# Side-chain swaps in a minibinder against RNA methyltransferase H

The target was bacterial ribosomal RNA small subunit methyltransferase H.

Target sequence: MDADKKTMIQESNTARHIPVLLKETIDGLNLKKGNTILDATLGEGGHSFEICRNLNGDAHIIGIEADTDAIEKAKEKFFSDDIVKKSKFIFKEGNFRNLEQTLDELGVEKIEGALFDLGIRSANLEESKRGFTFQKDEPLIMTLSKQSTSEPFTAEEIVNEWEEENIKDILEGYGEERFAKQIAKNIVLRRKIKPIKTTFELVDVISEVIPKRYKGGKTHFATKTFQAIRITVNDEIGALKDGIAKAFDKLNKGGRMVVISFHSLEDRIVKRFFKEKALEKKGILITKKPITPSDEEISKNPRSRSGKLRIIQKN

Starting binder sequence: QKEELRRKLERRLRKAARRAARRIKAAGGDEKEKARIIRAALREMEFLGVPTEYQVQIIEDAQ

The predicted pose of the binder on its target:
């Protein structure tokens, strides 16, 4: 276990480079030469690279990425390829939540494609020592970016300051945790004795109320709670909702949005938004059911296993 | 159904505000702790969807 975990941690940084559902993304975007594409989750440029190759270097890519090292790797990849480097690129450090402001500042009124790959960030988080994993005892931070202020919003604040009912709600809603009520109650009880400051301390609080029969599953019994808190700290749901709504508004008629989600909560948000736009006759559902990876793709890229791809076209 | 959801939201807001007020009073002269309590309460109210101007007013009214 320990040796496999150490090896997996080292390899996970490099394994993040394999784009999920690549062919389905390119086909779904239905781009033409000269089109402008927003890659809201640029990463190291995997999807955008192949978009540019598919268009024989005649694409305009606007890439948003919070990790400046990833942006630099994407630049190196793009500008080293004789076809891809013919494309036009704008790289913006930031969160896709702010994509409307970003596009407005660039003078971009409309785009022909938008891409969201929601799974890109996970490998870097486990190495951050900010409490995204409970394999080591780490501070309860869980911010996706490094803290830049003296008073950051952290996981520690949620577990020690929030009302029990609100903690329960994020565990139910964001974590889909069936023991949310019992966990939230015990968090509040235990924090009155001593503040909960570390991942192991939180795991102990959770462990005290999870029935033994539920501790032997494939998913660790604390995983859903940690996911829920992470989503809340980073407002991942708000960012997703804002991002897809604003990108959809920026699409030209006939433009397409592709979203790849990696858990049921993300997929539900995307599905509901696309259905709403279709009911309003502002969009056409290209996918009624999500596209999922083939067994061949999962074999070659295990990270793709949970991927679900949805496509909407702007009217 | 919107009236029932509104009542639930108001109950949660009042509960959070009362707890923050008690903790502010308990912090005495510790201005750093008071600021932390206020900041946390404001962030929790933002999660509940309360507009910022009302968040501050709700905390002030609870004190």
């Amino acid at each position: 276990m320990d040796a496999d975990k150490k090896t997996m941690i080292q390899e996970s940084n490099t394994a993040r480079h394999i784009p999920v559902l690549l062919k389905e993304t390119i086909d779904g975007l239905n781009l033409k030469k000269g089109n402008t594409i927003l890659d809201a989750t640029l990463g190291e440029g995997g999807h955008s690279f192949e978009i540019c190759r598919n268009l024989n270097g005649d694409a305009h890519i606007i890439g948003i990425e919070a990790d400046t090292d990833a942006i630099e790797k994407a630049k190196e990849k793009f500008f080293s390829d004789d076809i891809v480097k013919k494309s036009k690129f704008i790289f913006k450090e930031g969160n896709f939540r702010n994509l409307e402001q970003t596009l407005d500042e660039l003078g971009v009124e409309k785009i022909e494609g938008a891409l969201f790959d929601l799974g890109i960030r996970s490998a870097n988080l486990e190495e951050s020592k900010r409490g995204f994993t409970f394999q080591k005892d780490e501070p309860l931070i869980m911010t996706l970016s490094k803290q830049s202020t003296s008073e950051p919003f952290t996981a520690e604040e949620i577990v020690n300051e929030w009302e029990e009912e609100n903690i329960k709600d994020i565990l139910e809603g964001y974590g889909e945790e069936r023991f949310a009520k019992q966990i939230a109650k015990n968090i509040v009880l235990r924090r009155k004795i001593k503040p909960i400051k570390t991942t192991f301390e939180l795991v102990d609080v959770i462990s005290e109320v999870i029935p033994k029969r539920y501790k032997g599953g494939k998913t660790h019994f604390a995983t859903k709670t940690f996911q829920a808190i992470r989503i809340t700290v980073n407002d991942e749901i708000g960012a997703l909702k804002d991002g897809i709504a604003k990108a959809f508004d920026k699409l030209n008629k006939g433009g397409r949005m592709v979203v790849i989600s990696f858990h049921s909560l993300e997929d539900r948000i995307v599905k509901r938004f696309f259905k709403e736009k279709a009911l309003e006759k502002k969009g056409i559902l290209i996918t009624k059911k999500p596209i999922t990876p083939s067994d061949e793709e999962i074999s070659k890229n295990p990270r793709s296993r949970s991927g679900k791809l949805r496509i909407i076209q702007k009217n | 159904q919107k009236e029932e959801l509104r009542r639930k939201l108001e109950r949660r807001l009042r509960k959070a505000a009362r707890r923050a007020a008690r903790r502010i009073k308990a912090a005495g002269g510790d201005e750093k702790e008071k600021a932390r309590i206020i900041r946390a309460a404001l962030r929790e109210m933002e999660f509940l969807g309360v507009p910022t101007e009302y968040q501050v007013q709700i905390i002030e009214d609870a004190q």

All structures and binding effects described here were predicted by computation, and none was measured in an experiment.

1. The first candidate carried R36L, in the binder's second helix, and the swap was predicted to destabilize the complex. R36 had formed a salt bridge with the target's E161, and with leucine there, the binder could not be placed reliably. Leucine has no charge to offer a carboxylate, so the missing ion pair was the likely cost. The starting design remained the current lead.

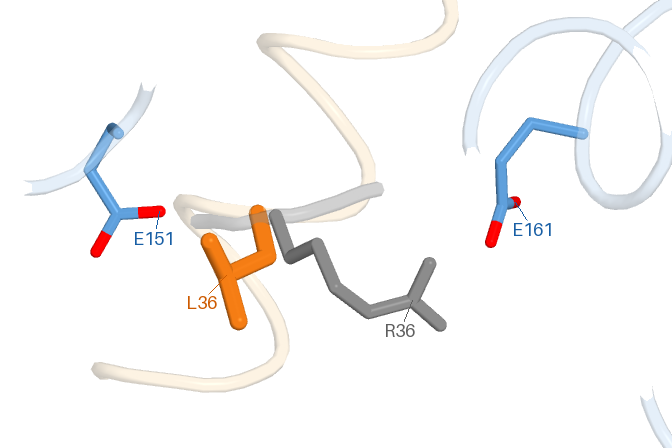
R36L is overlaid on the earlier pose near target E151 and E161, with the old side chain gray, the new one orange and target residues blue. Here and below, any dashes link polar atoms that lie close in one sampled model; some don't hold up in repeat predictions, and the text doesn't count them.

2. Farther along that helix came L48H, which was computed to be unfavorable. Leucine had rested against the target's N166, whereas the histidine candidate had no well-defined binding position. Asparagine might seem to invite a polar partner, but the result suggested that leucine's shape and nonpolar surface suited this spot better. The swap was dropped.

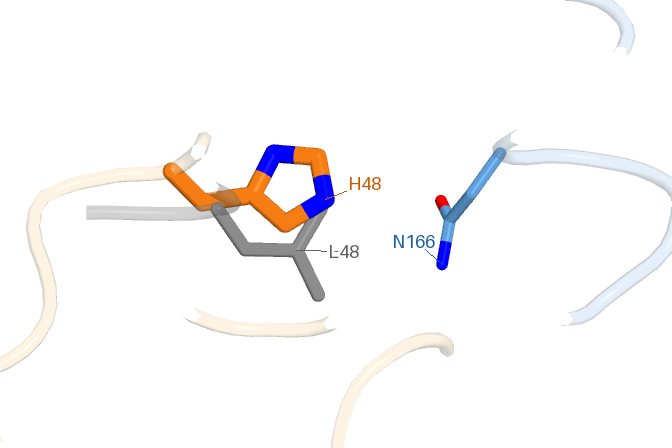
L48H is shown on the earlier pose beside target N166.

3. E46K reversed a charge on the second helix, and the modelled interaction got stronger. Neither side chain made a lasting contact with the target at this stage, and the binder's R39 even lost its salt bridge to target E157, so direct contacts did not explain the gain. One possibility was that a more positive binder better complemented this acidic face of the target. This candidate became the current lead.

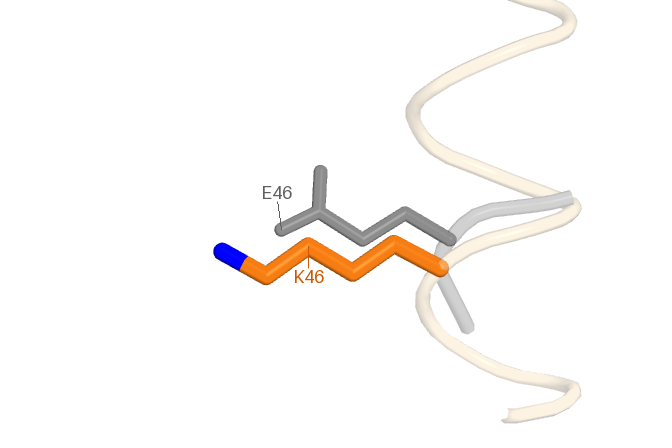
E46K is shown with no target residue near enough to be drawn.

4. With K46 in place, the next swap was F47L, and it brought a large predicted loss. The ring of F47, on the second helix, had lain against the target's W162, I170 and Y174, a hydrophobic patch amid many charges. With leucine, no dependable arrangement of the complex emerged. Being nonpolar was evidently not enough, and the patch probably needed the reach and flat face of the ring. F47 stayed.

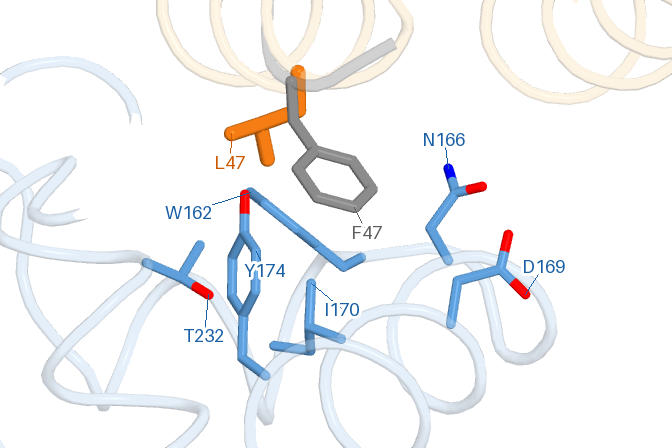
F47L is overlaid on the earlier pose among target residues including W162, I170 and Y174.

5. In the binder's first helix, R12P was disfavored by the calculation. Consider what the arginine had been doing: it lay along the target's E165, formed salt bridges with E165 and D169, and hydrogen-bonded to N166. Proline can supply neither the charge nor the hydrogen bond, and it tends to distort helices. The candidate's placement was uncertain, and the current lead was kept.

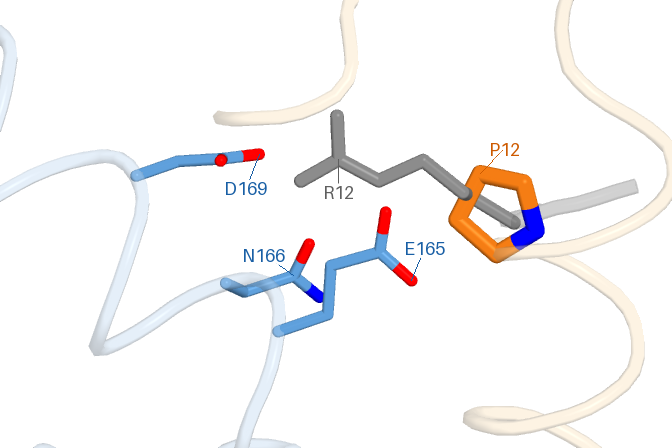
R12P is shown with target E165, N166 and D169.

6. At the same position, R12Q was computed to be strongly unfavorable. The arginine's network with target E165, N166 and D169 again gave way to an unresolved complex. Glutamine sits comfortably in a helix and can donate hydrogen bonds, so helix disruption could hardly account for both results. The likelier common cause was the loss of a long, positive side chain facing acidic residues. R12 was retained.

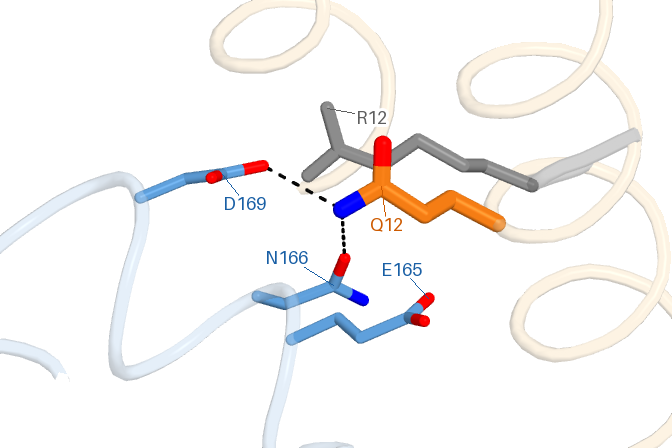
R12Q appears next to target E165, N166 and D169.

7. One turn along the first helix, K15F made the modelled interaction much weaker. Lysine had only grazed the target's E163, yet the phenylalanine candidate had no reliable binding position. So light a contact did not explain so large a loss. Perhaps the charge mattered at a distance, or a bulky ring fitted poorly beside the glutamate. The current lead stood.

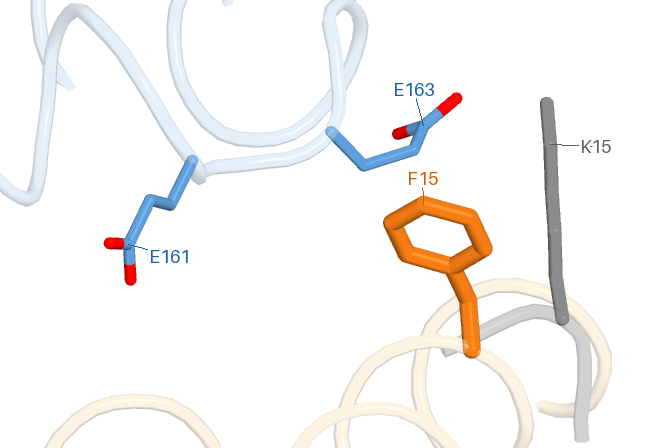
K15F is shown near target E161 and E163.

8. The next candidate, K15N/R39H/R43Y, was predicted to destabilize the complex greatly. In the current lead, K15 brushed target E163, and R39, on the second helix, formed a salt bridge with target E151. Nearby, the binder's R43 lay against target F153, paired with target E157 and hydrogen-bonded to the backbone of target E151. No clear pose survived the swaps. Stripping positive charge from an acidic interface was a plausible cause, though the blame could not be divided, and all three were discarded.

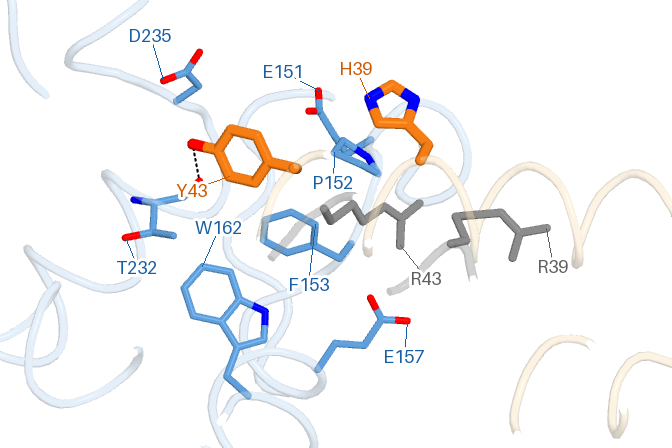
R43Y and R39H are shown with target residues including E151, F153 and E157.

9. R12L/R19L/E44A spanned the first two helices and gave a large predicted loss. Besides R12's network, it removed R19, which had a salt bridge to target E163 and a hydrogen bond to the backbone of target E161. It also removed E44, which had nestled against the target's W162 and N166 while hydrogen-bonding to N166 and the E163 backbone. Nonpolar side chains cannot make those bonds, which may be why the binder's position became uncertain. No single swap could be held responsible, and none was kept.

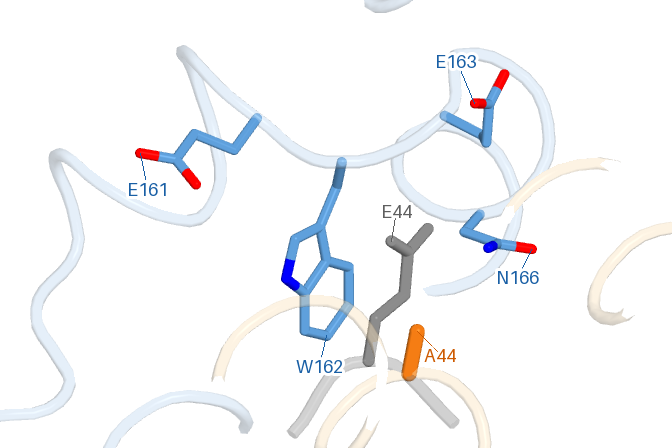
E44A is overlaid on the earlier pose with target E161, W162, E163 and N166.

10. Back on the second helix, L48K was strongly disfavored by the calculation. Leucine's contact with target N166 was traded for a complex with no settled geometry. Notice that extra positive charge did not help everywhere. Taken with the histidine result, this suggested that position 48 called for nonpolar packing, and the current lead kept its leucine.

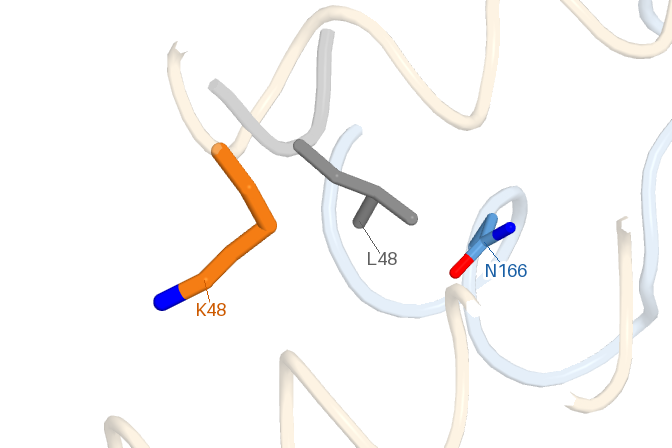
L48K is shown on the earlier pose next to target N166.

11. In the binder's third helix, I58V left the modelled interaction essentially unchanged. Neither isoleucine nor valine consistently touched the target, so trimming a methyl group there presumably mattered little to the interface. The swap was not carried forward.

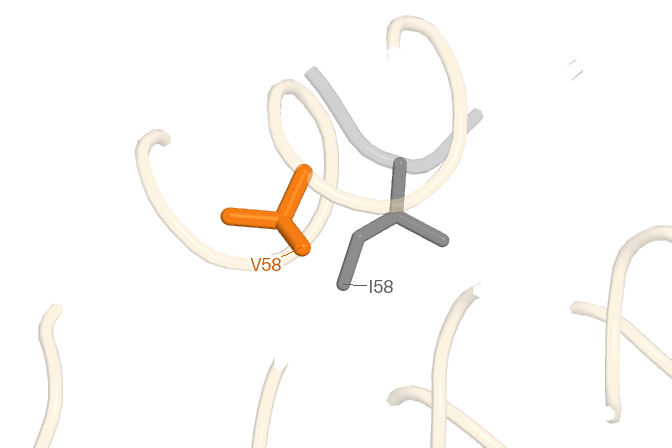
I58V is shown with the earlier binder overlaid on the new pose and no target residue within drawing range.

12. R14K/A40V/L42F came next and was predicted to stabilize the complex. On the second helix, A40 had touched the target's E157, while valine reached target F153 and E161 as well. The binder's F47 also picked up a contact with target N166. Binder positions 14 and 42 had no persistent contact before or after. Better filling of the space at position 40 was an appealing explanation, but A40V was never tried alone, so the credit belonged to the set. All three swaps joined E46K in the current lead.

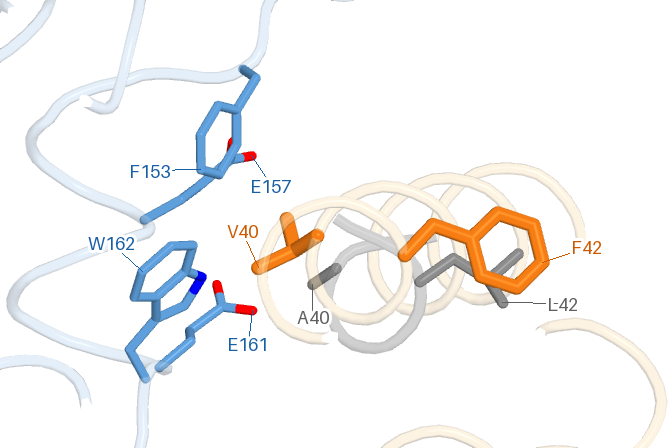
A40V and L42F are shown with target F153, E157, E161 and W162.

13. On that background, R19P/E44H/L48K made the modelled interaction far weaker. R19 had hydrogen-bonded to the backbone of target E161, although it sat near the like-charged target R191. The binder's E44 had bonded to target N166 and the E163 backbone, and its L48 had leaned on the same asparagine. The candidate could not be positioned with confidence and was set aside. L48K had already been very unfavorable alone, so the effects of the proline and histidine could not be read separately.

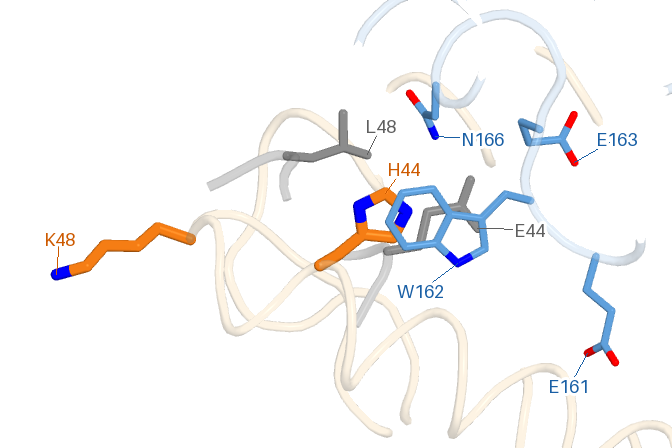
E44H and L48K are overlaid on the earlier pose near target E161, W162, E163 and N166.

14. R19G/R39N/R43I replaced three binder arginines and was computed to be highly unfavorable. In the current lead, they had respectively supplied a hydrogen bond to the target's E161 backbone, a salt bridge to its E151 and packing against its F153. Without them, no trustworthy pose was found. As in candidate 8, lost positive charge was a reasonable suspect, and glycine may also have loosened the first helix. The arginines stayed.

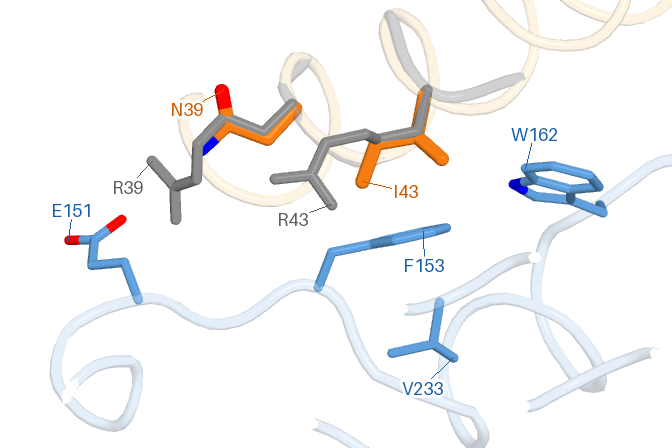
R43I and R39N are shown on the earlier pose with target E151, F153, W162 and V233.

15. L13A, in the first helix, produced a predicted gain. Neither leucine nor alanine stayed in contact with the target, so the contacts offered no explanation. A smaller side chain might have let the binder's helices settle differently, but that was conjecture. This candidate became the current lead.

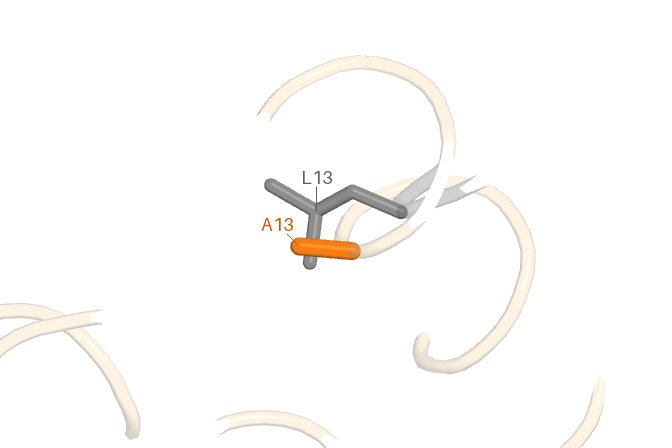
L13A is shown with no target residue close enough to appear.

The best design overall was that last candidate, which carried L13A/R14K/A40V/L42F/E46K. The calculation favored it over the start by a wide margin, and its interface was predicted with confidence.

Final binder sequence: QKEELRRKLERRAKKAARRAARRIKAAGGDEKEKARIIRVAFREMKFLGVPTEYQVQIIEDAQ

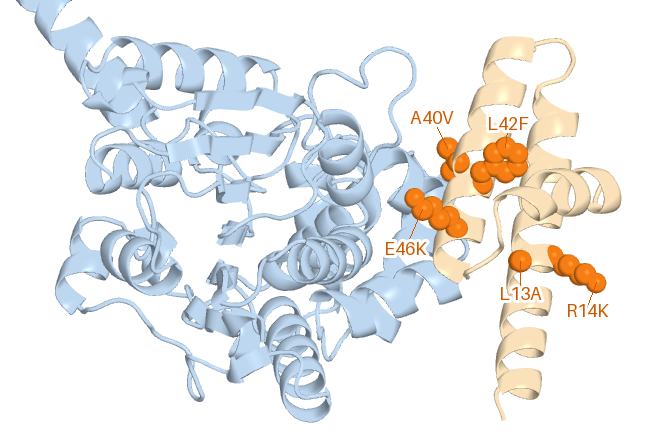
The whole final complex is shown with the target pale blue, the binder pale orange and the side chains that differ from the start as orange spheres.

So what did this target want from a binder? The predictions favored long, positive side chains facing its acidic surface. In the final model, binder R12 paired with target E165 and D169, binder R36 paired with target E157 and E161, and binder K15 lay against target E163. Replacing any of the three alone was unfavorable. Binder R19, R39 and R43 met target E163, E151 and F153, respectively, but were changed only in groups, and binder R23, paired with target E161, was never varied. Lysine was preferred to glutamate at binder position 46, where it ultimately formed a salt bridge with target D235 despite the nearby target R97.

Amid those charges, the predictions favored close packing: an aromatic F47 on the patch formed by target W162, I170 and Y174, a nonpolar L48 against target N166 and, with less direct support, a compact V40 beside target F153. Binder E44 kept its hydrogen bonds to target N166 and the E163 backbone, though it too was never tested alone. The changes to avoid, by these predictions, were neutralizing the basic residues at the interface, trading the ring at position 47 for a smaller aliphatic group, and putting a polar or charged side chain at position 48.